A protein surface that sets an exposed strand edge beside a helix poses two chemical problems at once. The edge offers backbone amides and carbonyls, which need hydrogen-bond partners at the right spacing. The helix next to it mixes hydrocarbon with small hydroxyl side chains, so a binder must cover greasy patches without stranding polar groups away from water. Our example of such a surface is on the small subunit of acetolactate synthase from Coriobacteriia.

Target sequence, possibly a single domain of the protein: MDKVLSVENFTLSIIVANRAGALSRVTGLFSRRGYNIDTLTVSPMVEDVTMSRIIMTSSGDEATRKQIIKQLDKLFDVKEVKLI

Starting minibinder, 85 residues: SRERYRRRKRELDRYRREYLERIRRAPEGQKRQVLQLFLVAAIGVAQALNLGFHVDLKPEGATAEDLLEKIYAAVADRIEAAERQ

In silico complex, binder last:
């Protein structure tokens, strides 16, 4: 009996530098790799105007989720990625 | 100044026209990817103006064109509101 490989919804909190192109590079990763974006909220951070928070809901199996987080962590502009 | 908001709004309007055409030409299985490229462009516009926004892209009966208009409206409304202030 194989382990059930199922598509599940998950939500990421991503803190990103407010540098030109940074938010686009984060979301462009999803577009270039065919990852779904189900919901997206972009919020400039009040306590640090040099940063923005992205709350993003996506879908995929566990392997996809882990790959997304790994790839986001490699981006120069990304300060934090958390599964929530 | 209001000119920076107007310039970015024109840029967003240009993206809207271009990506609607690309979605129309794209095979059905690729329309979502084209839509997400428009989202990337729209985010670039919002970031340049330090504006936030929210979109729900879950496809319950919505076409890719409908979702593009949703993204456009979300960002355009924020630009117009910020320009008034």
């Amino acid at each position: 009996m194989d382990k059930v490989l199922s598509v599940e919804n998950f939500t990421l909190s991503i803190i990103v530098a407010n540098r030109a192109g940074a938010l686009s590079r984060v979301t462009g990763l999803f577009s270039r790799r065919g990852y779904n974006i189900d919901t997206l909220t972009v919020s400039p951070m009040v306590e640090d105007v040099t940063m923005s928070r992205i709350i993003m809901t996506s879908s995929g199996d566990e392997a996809t989720r882990k790959q997304i987080i790994k790839q986001l962590d490699k981006l120069f502009d990304v300060k934090e990625v958390k599964l929530i | 100044s209001r000119e920076r908001y107007r310039r970015r709004k024109r840029e967003l309007d240009r993206y809207r026209r271009e990506y609607l055409e690309r979605i129309r030409r794209a095979p059905e299985g690729q329309k979502r990817q084209v839509l997400q490229l428009f989202l990337v462009a729209a985010i670039g516009v919002a970031q340049a103006l330090n504006l936030g926004f929210h979109v729900d892209l879950k496809p319950e009966g919505a076409t890719a064109e409908d979702l593009l208009e949703k993204i456009y409206a979300a960002v355009a409304d924020r630009i117009e509101a910020a320009e008034r202030q």

All the structures and outcomes discussed here come from computer prediction and evaluation of the modelled interface, not from measurement.

In the starting complex, the binder's second helix lies against the target helix bearing L23, S24, T27 and S31, and reaches the target loop around I37. The binder's first strand and the loop after it, from F53 to K58, run alongside target residues D38 to V42. Substitutions always refer to the binder. Each mutant is compared with the template, meaning the best design so far, which at first is the starting sequence.

V55T, in the binder's strand, is predicted to impair binding. Valine and threonine both make the backbone hydrogen bond to target L40, and the mutant even gains a salt bridge from binder R32 to target D38 and a contact from binder L57 to target I37. The contacts therefore do not explain the loss. Since the two side chains have nearly the same shape, one possibility is that a hydroxyl is less welcome here than a methyl.

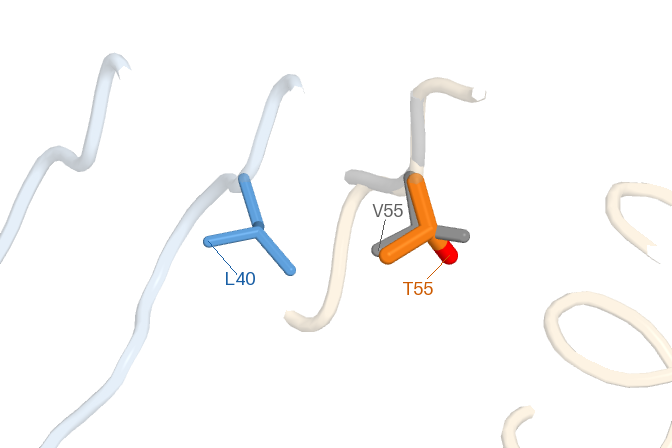
V55T beside target L40, with the old side chain in gray, the new one in orange and the target in blue. Dashes in these pictures mark polar contacts in a single prediction; the text counts only contacts that most of the models share.

With R32M, in the binder's second helix, predicted binding is weaker. Arginine donates a hydrogen bond to the backbone of target I37, whereas methionine finds no lasting contact with the target. Methionine is long and flexible too, but its side chain has no donor, which probably accounts for the difference.

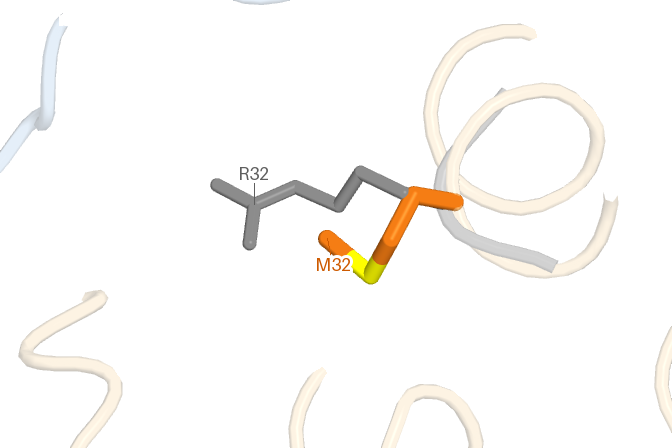
R32M, with the old binder laid onto the new pose and no target residue near enough to be drawn.

K58Y is strongly disfavored by the calculation. In the loop after the strand, lysine rests against target D38 and shares a backbone hydrogen bond with it. Tyrosine only grazes target D38 and T39, and the binder shifts, losing the bond from its R32 to target I37 and the contact from its D56 to target T39. The bulky ring seems hard to accommodate in the original pose.

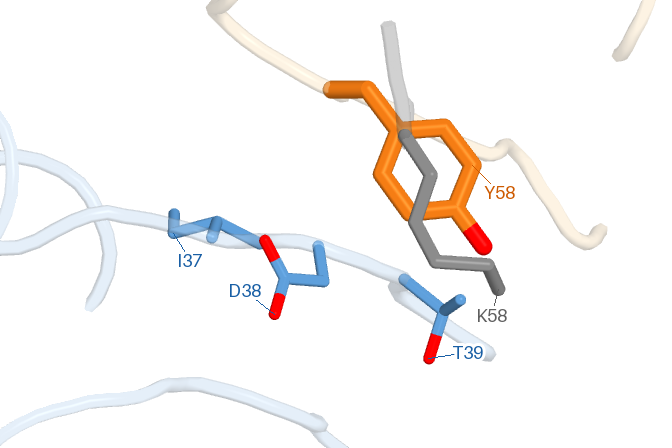
K58Y with target I37, D38 and T39.

Computed binding goes down sharply with V55Y. Valine pairs through its backbone with target L40, but with tyrosine the prediction cannot place the binder reliably, so there are no new contacts to interpret. Taken with V55T, this suggests that the position wants a side chain that is both compact and nonpolar.

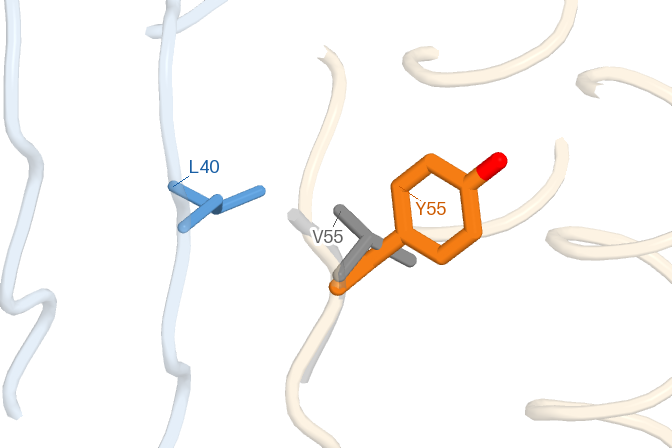
V55Y near target L40.

V40T, in the second helix, is predicted to improve binding greatly. Valine lies against target S24 and T27 and makes a backbone hydrogen bond to S24. Threonine keeps the bond and contact with S24, while adding hydrogen bonds to target T27 and the backbone of target G28. The likely advantage is that it fills about the same space while giving these polar groups a partner. The same exchange was unfavorable at binder position 55, so its value depends on the surroundings. This mutant becomes the template.

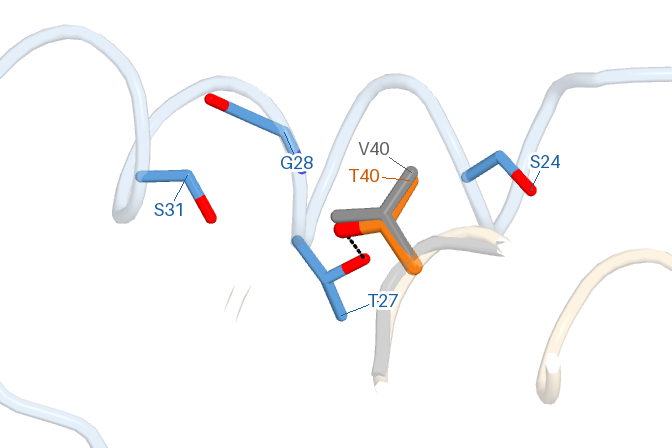
V40T with target S24, T27, G28 and S31.

Q33T leaves predicted binding essentially unchanged. Glutamine reaches from the binder's helix to hydrogen-bond with the backbone of target S31, which the shorter threonine hardly contacts. Elsewhere, binder H54 gains a contact with target T41. Either the glutamine's bond is worth little or its loss is offset, and the template keeps Q33.

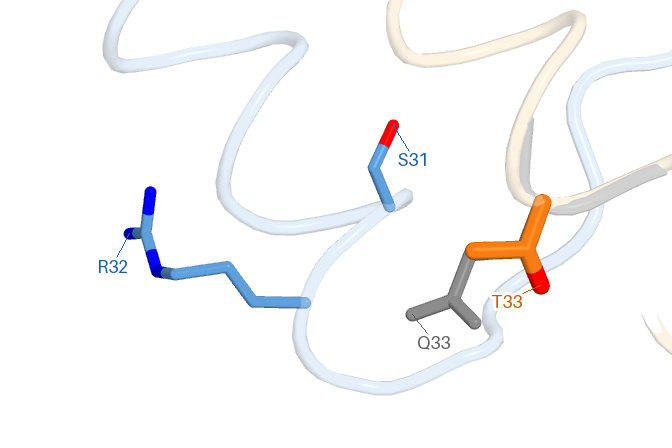
Q33T beside target S31 and R32.

For K58E, computed binding goes down. In the current template, lysine touches target D38 without the earlier backbone hydrogen bond. Glutamate keeps the contact and restores that bond, but brings a negative charge close to the aspartate. Repulsion is a reasonable explanation, although the bond from binder T40 to target G28 also disappears.

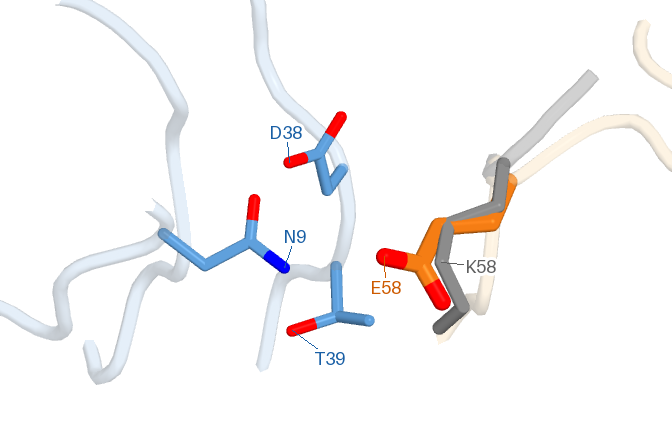
K58E with target N9, D38 and T39.

Predicted binding is much weaker with D56P. Aspartate, in the binder's strand, leans against target T39, while proline makes only glancing contact with target D38 and T39. Binder H54 and L57 gain contacts, but binder Q33 and Q36 lose hydrogen bonds to target S31, and Q36 loses its bond to target Y35. Proline lacks an amide hydrogen and restricts the backbone, so it may distort the strand in a way that is felt as far off as the helix.

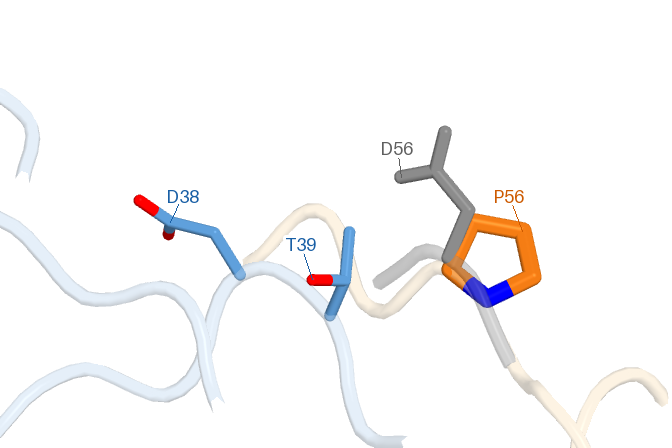
D56P beside target D38 and T39.

The calculation disfavors Q47L, in the second helix. Glutamine touches target L23 and hydrogen-bonds to the backbone of target R19. Leucine keeps the L23 contact and reaches target V42, P44 and S52, but cannot make that bond. Further along the helix, binder R32, Q33 and Q36 lose hydrogen bonds as well. The added nonpolar contact apparently fails to repay the lost polar anchoring.

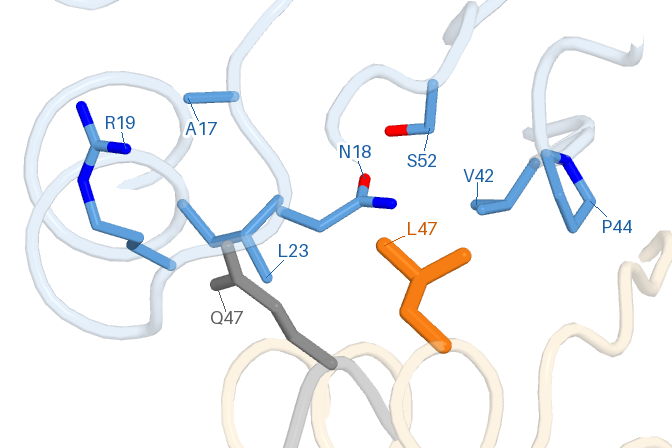
Q47L among target R19, L23, V42, P44 and S52.

D56I is predicted to impair binding. Isoleucine touches target T39 just as aspartate does, and binder L57 gains a contact with target I37, so the contacts offer no clear cause. Isoleucine generally suits strands, but that preference is not enough here.

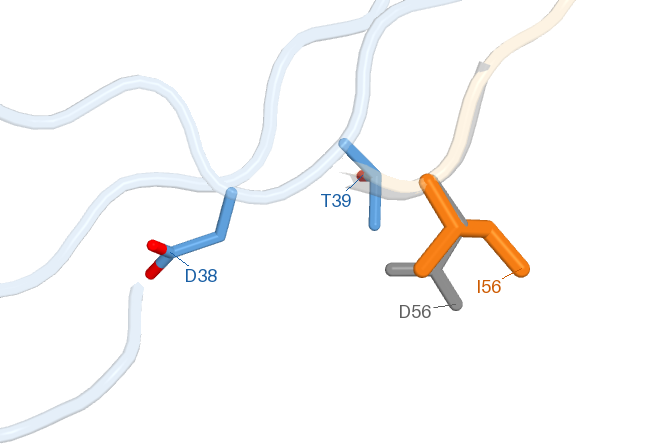
D56I with target D38 and T39.

Under F53Y, computed binding falls steeply. In the template, this strand phenylalanine lies against target L40 and V42 and pairs with the backbone of V42. Tyrosine keeps both interactions with V42 but loses L40, and the bond from binder T40 to target G28 goes too. The only chemical addition is a hydroxyl, which may be costly to fit among these hydrocarbon side chains.

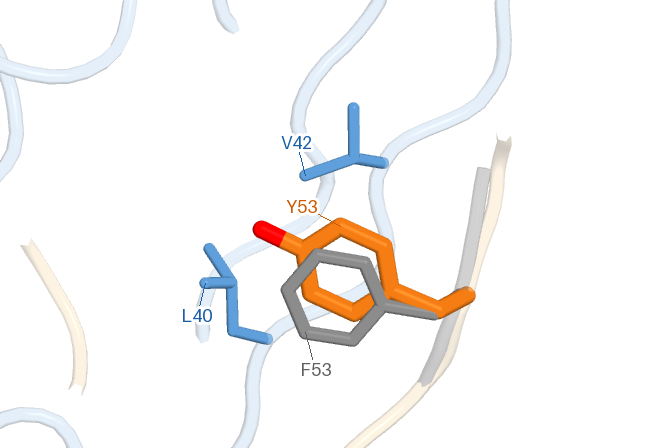
F53Y beside target L40 and V42.

G52M, in the loop leading into the strand, makes predicted binding far weaker. Glycine barely meets target V42 and P44, whereas methionine makes a real contact with target S43. That gain cannot explain the outcome. Glycine can adopt backbone angles that are difficult for other residues, and the loop may need this freedom to position the strand.

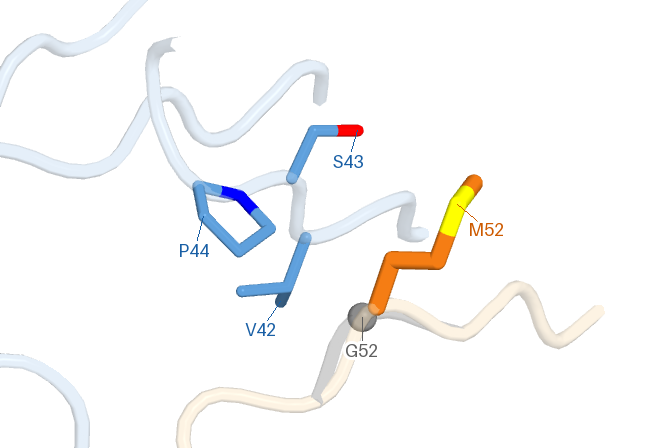
G52M near target V42, S43 and P44.

L57N, just after the strand, is heavily disfavored by the calculation. Both residues pair with the backbone of target D38. Asparagine adds a hydrogen bond to the backbone of target I37, and binder R32 gains one to target N36. However, binder T40 loses its bond to target G28, and binder F53 and D56 lose contact with target L40 and T39, respectively. Leucine's nonpolar bulk may help hold the helix and strand in position, a role that new hydrogen bonds would not replace.

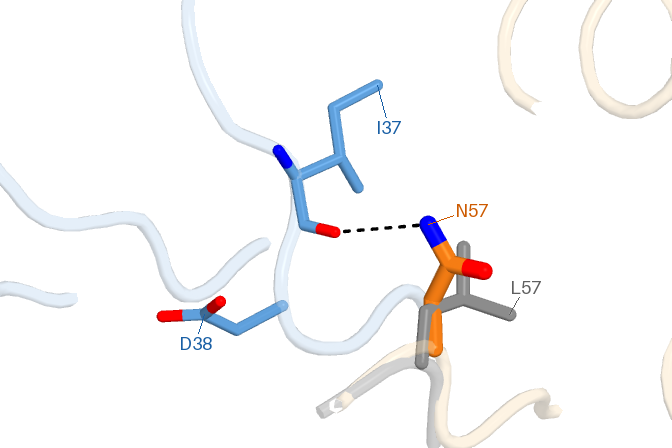
L57N with target I37 and D38.

D56Q lowers computed binding. Glutamine preserves the contact with target T39 and binder L57 gains one with target I37, but the links from binder T40 to target G28 and from binder F53 to target L40 are lost. Proline, isoleucine and glutamine all fall short of aspartate here. Its charge or its short polar side chain may matter, though the contacts do not settle which.

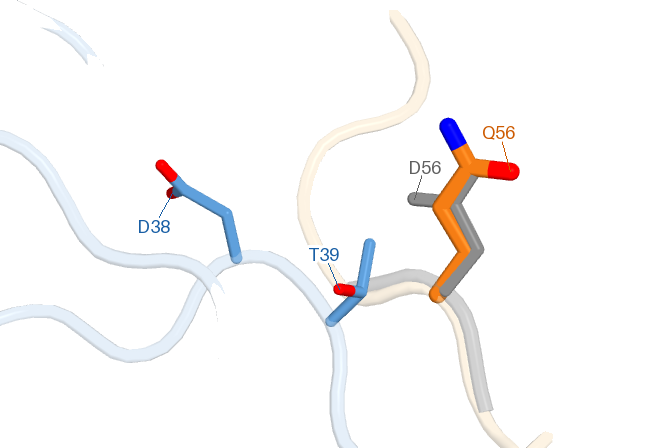
D56Q beside target D38 and T39.

I43V, in the second helix, is predicted to improve binding. Isoleucine touches target L23, T27 and L40, while valine, smaller by one carbon, retains only L23. A gain from reduced contact is not self-explanatory, but the smaller residue may relieve crowding and let the helix settle against the target. The substitution joins V40T in the template.

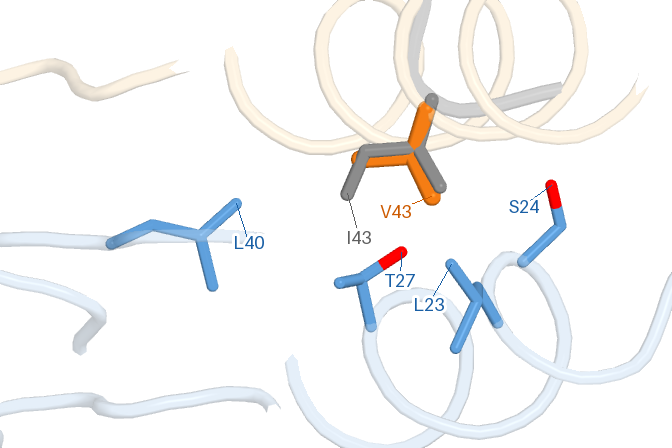
I43V with target L23, S24, T27 and L40.

With L39F, predicted binding is much weaker. Leucine, also in the second helix, fits against target I37 and L40. Phenylalanine keeps those contacts and extends to target T27. Binder Q36 now touches target S31 but loses its backbone hydrogen bond to it, and binder R32 and Q33 lose their bonds to target I37 and S31. The larger ring plausibly wedges this part of the helix out of position.

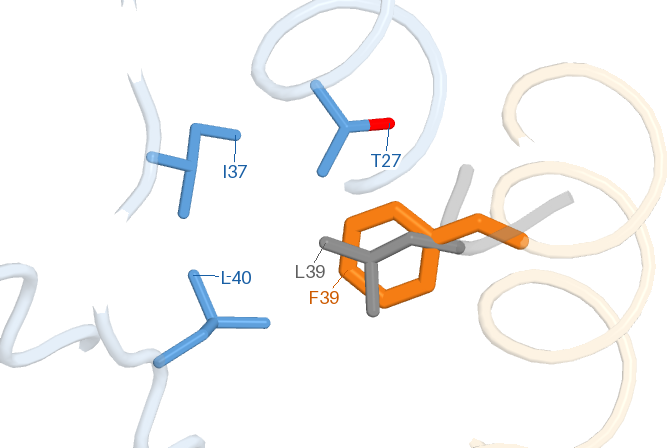
L39F among target T27, I37 and L40.

K58P has no appreciable effect on computed binding. Lysine's contact with target D38 dwindles to a light touch with proline, and binder D56 loses its contact with target T39. In exchange, binder R32 forms a salt bridge with target D38, and binder Q36 and L57 gain contacts with target N36 and D38. A positive charge thus appears dispensable at position 58, even though tyrosine and glutamate are disfavored there. The template keeps its lysine.

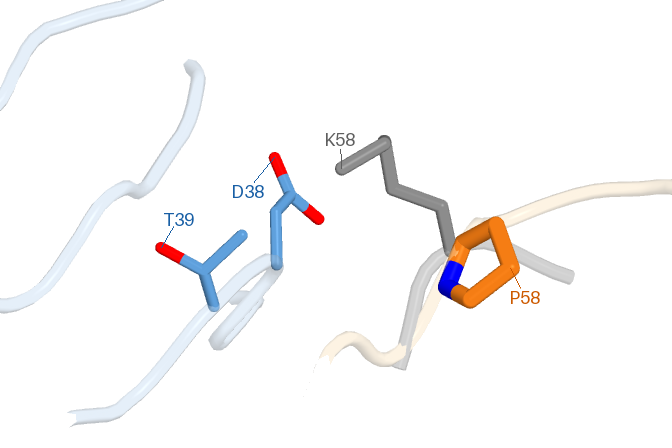
K58P beside target D38 and T39.

The best design overall carries V40T and I43V. Its predicted binding is much stronger than that of the starting design, and its interface is modelled with confidence.

Final sequence: SRERYRRRKRELDRYRREYLERIRRAPEGQKRQVLQLFLTAAVGVAQALNLGFHVDLKPEGATAEDLLEKIYAAVADRIEAAERQ

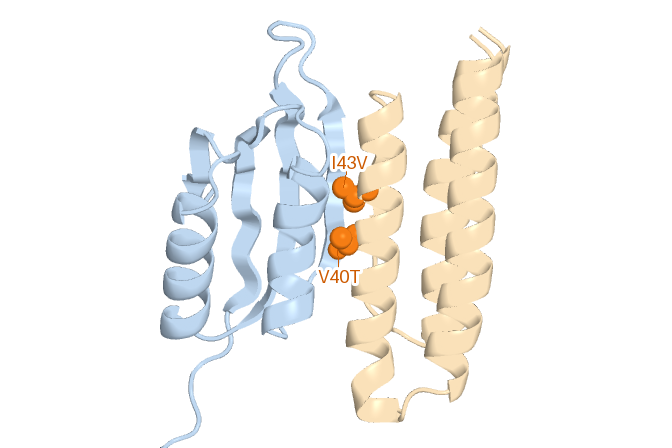
The whole final complex, with the target in pale blue, the binder in pale orange and the side chains that differ from the start as orange spheres.

Along the target's helix, the predictions favor small, well-matched side chains. Binder position 40 does best with threonine, whose hydroxyl can serve target T27 and G28, and position 43 prefers valine to isoleucine against target L23. Beside target I37 and L40, leucine at binder position 39 is favored over an aromatic ring. On either side of this patch, binder R32 and Q47 supply hydrogen bonds to the target backbone, and nonpolar replacements are disfavored. Binder Q36 also bonds to the target in the final model but was never varied, while Q33 can give way to threonine.

Along the target's strand edge, the predictions favor keeping the backbone pairing of binder F53, V55 and L57 with target V42, L40 and D38. Those binder positions prefer their original nonpolar side chains, supported by glycine at 52 and aspartate at 56. The changes to avoid are added bulk at binder positions 39, 52, 55 and 58, polar groups at 53, 55 and 57, proline within the strand at 56, and a negative charge at 58 next to target D38. Extra contacts are favored only when they suit their neighbors, and in these models they do not make up for disturbing the fit of the helix and strand.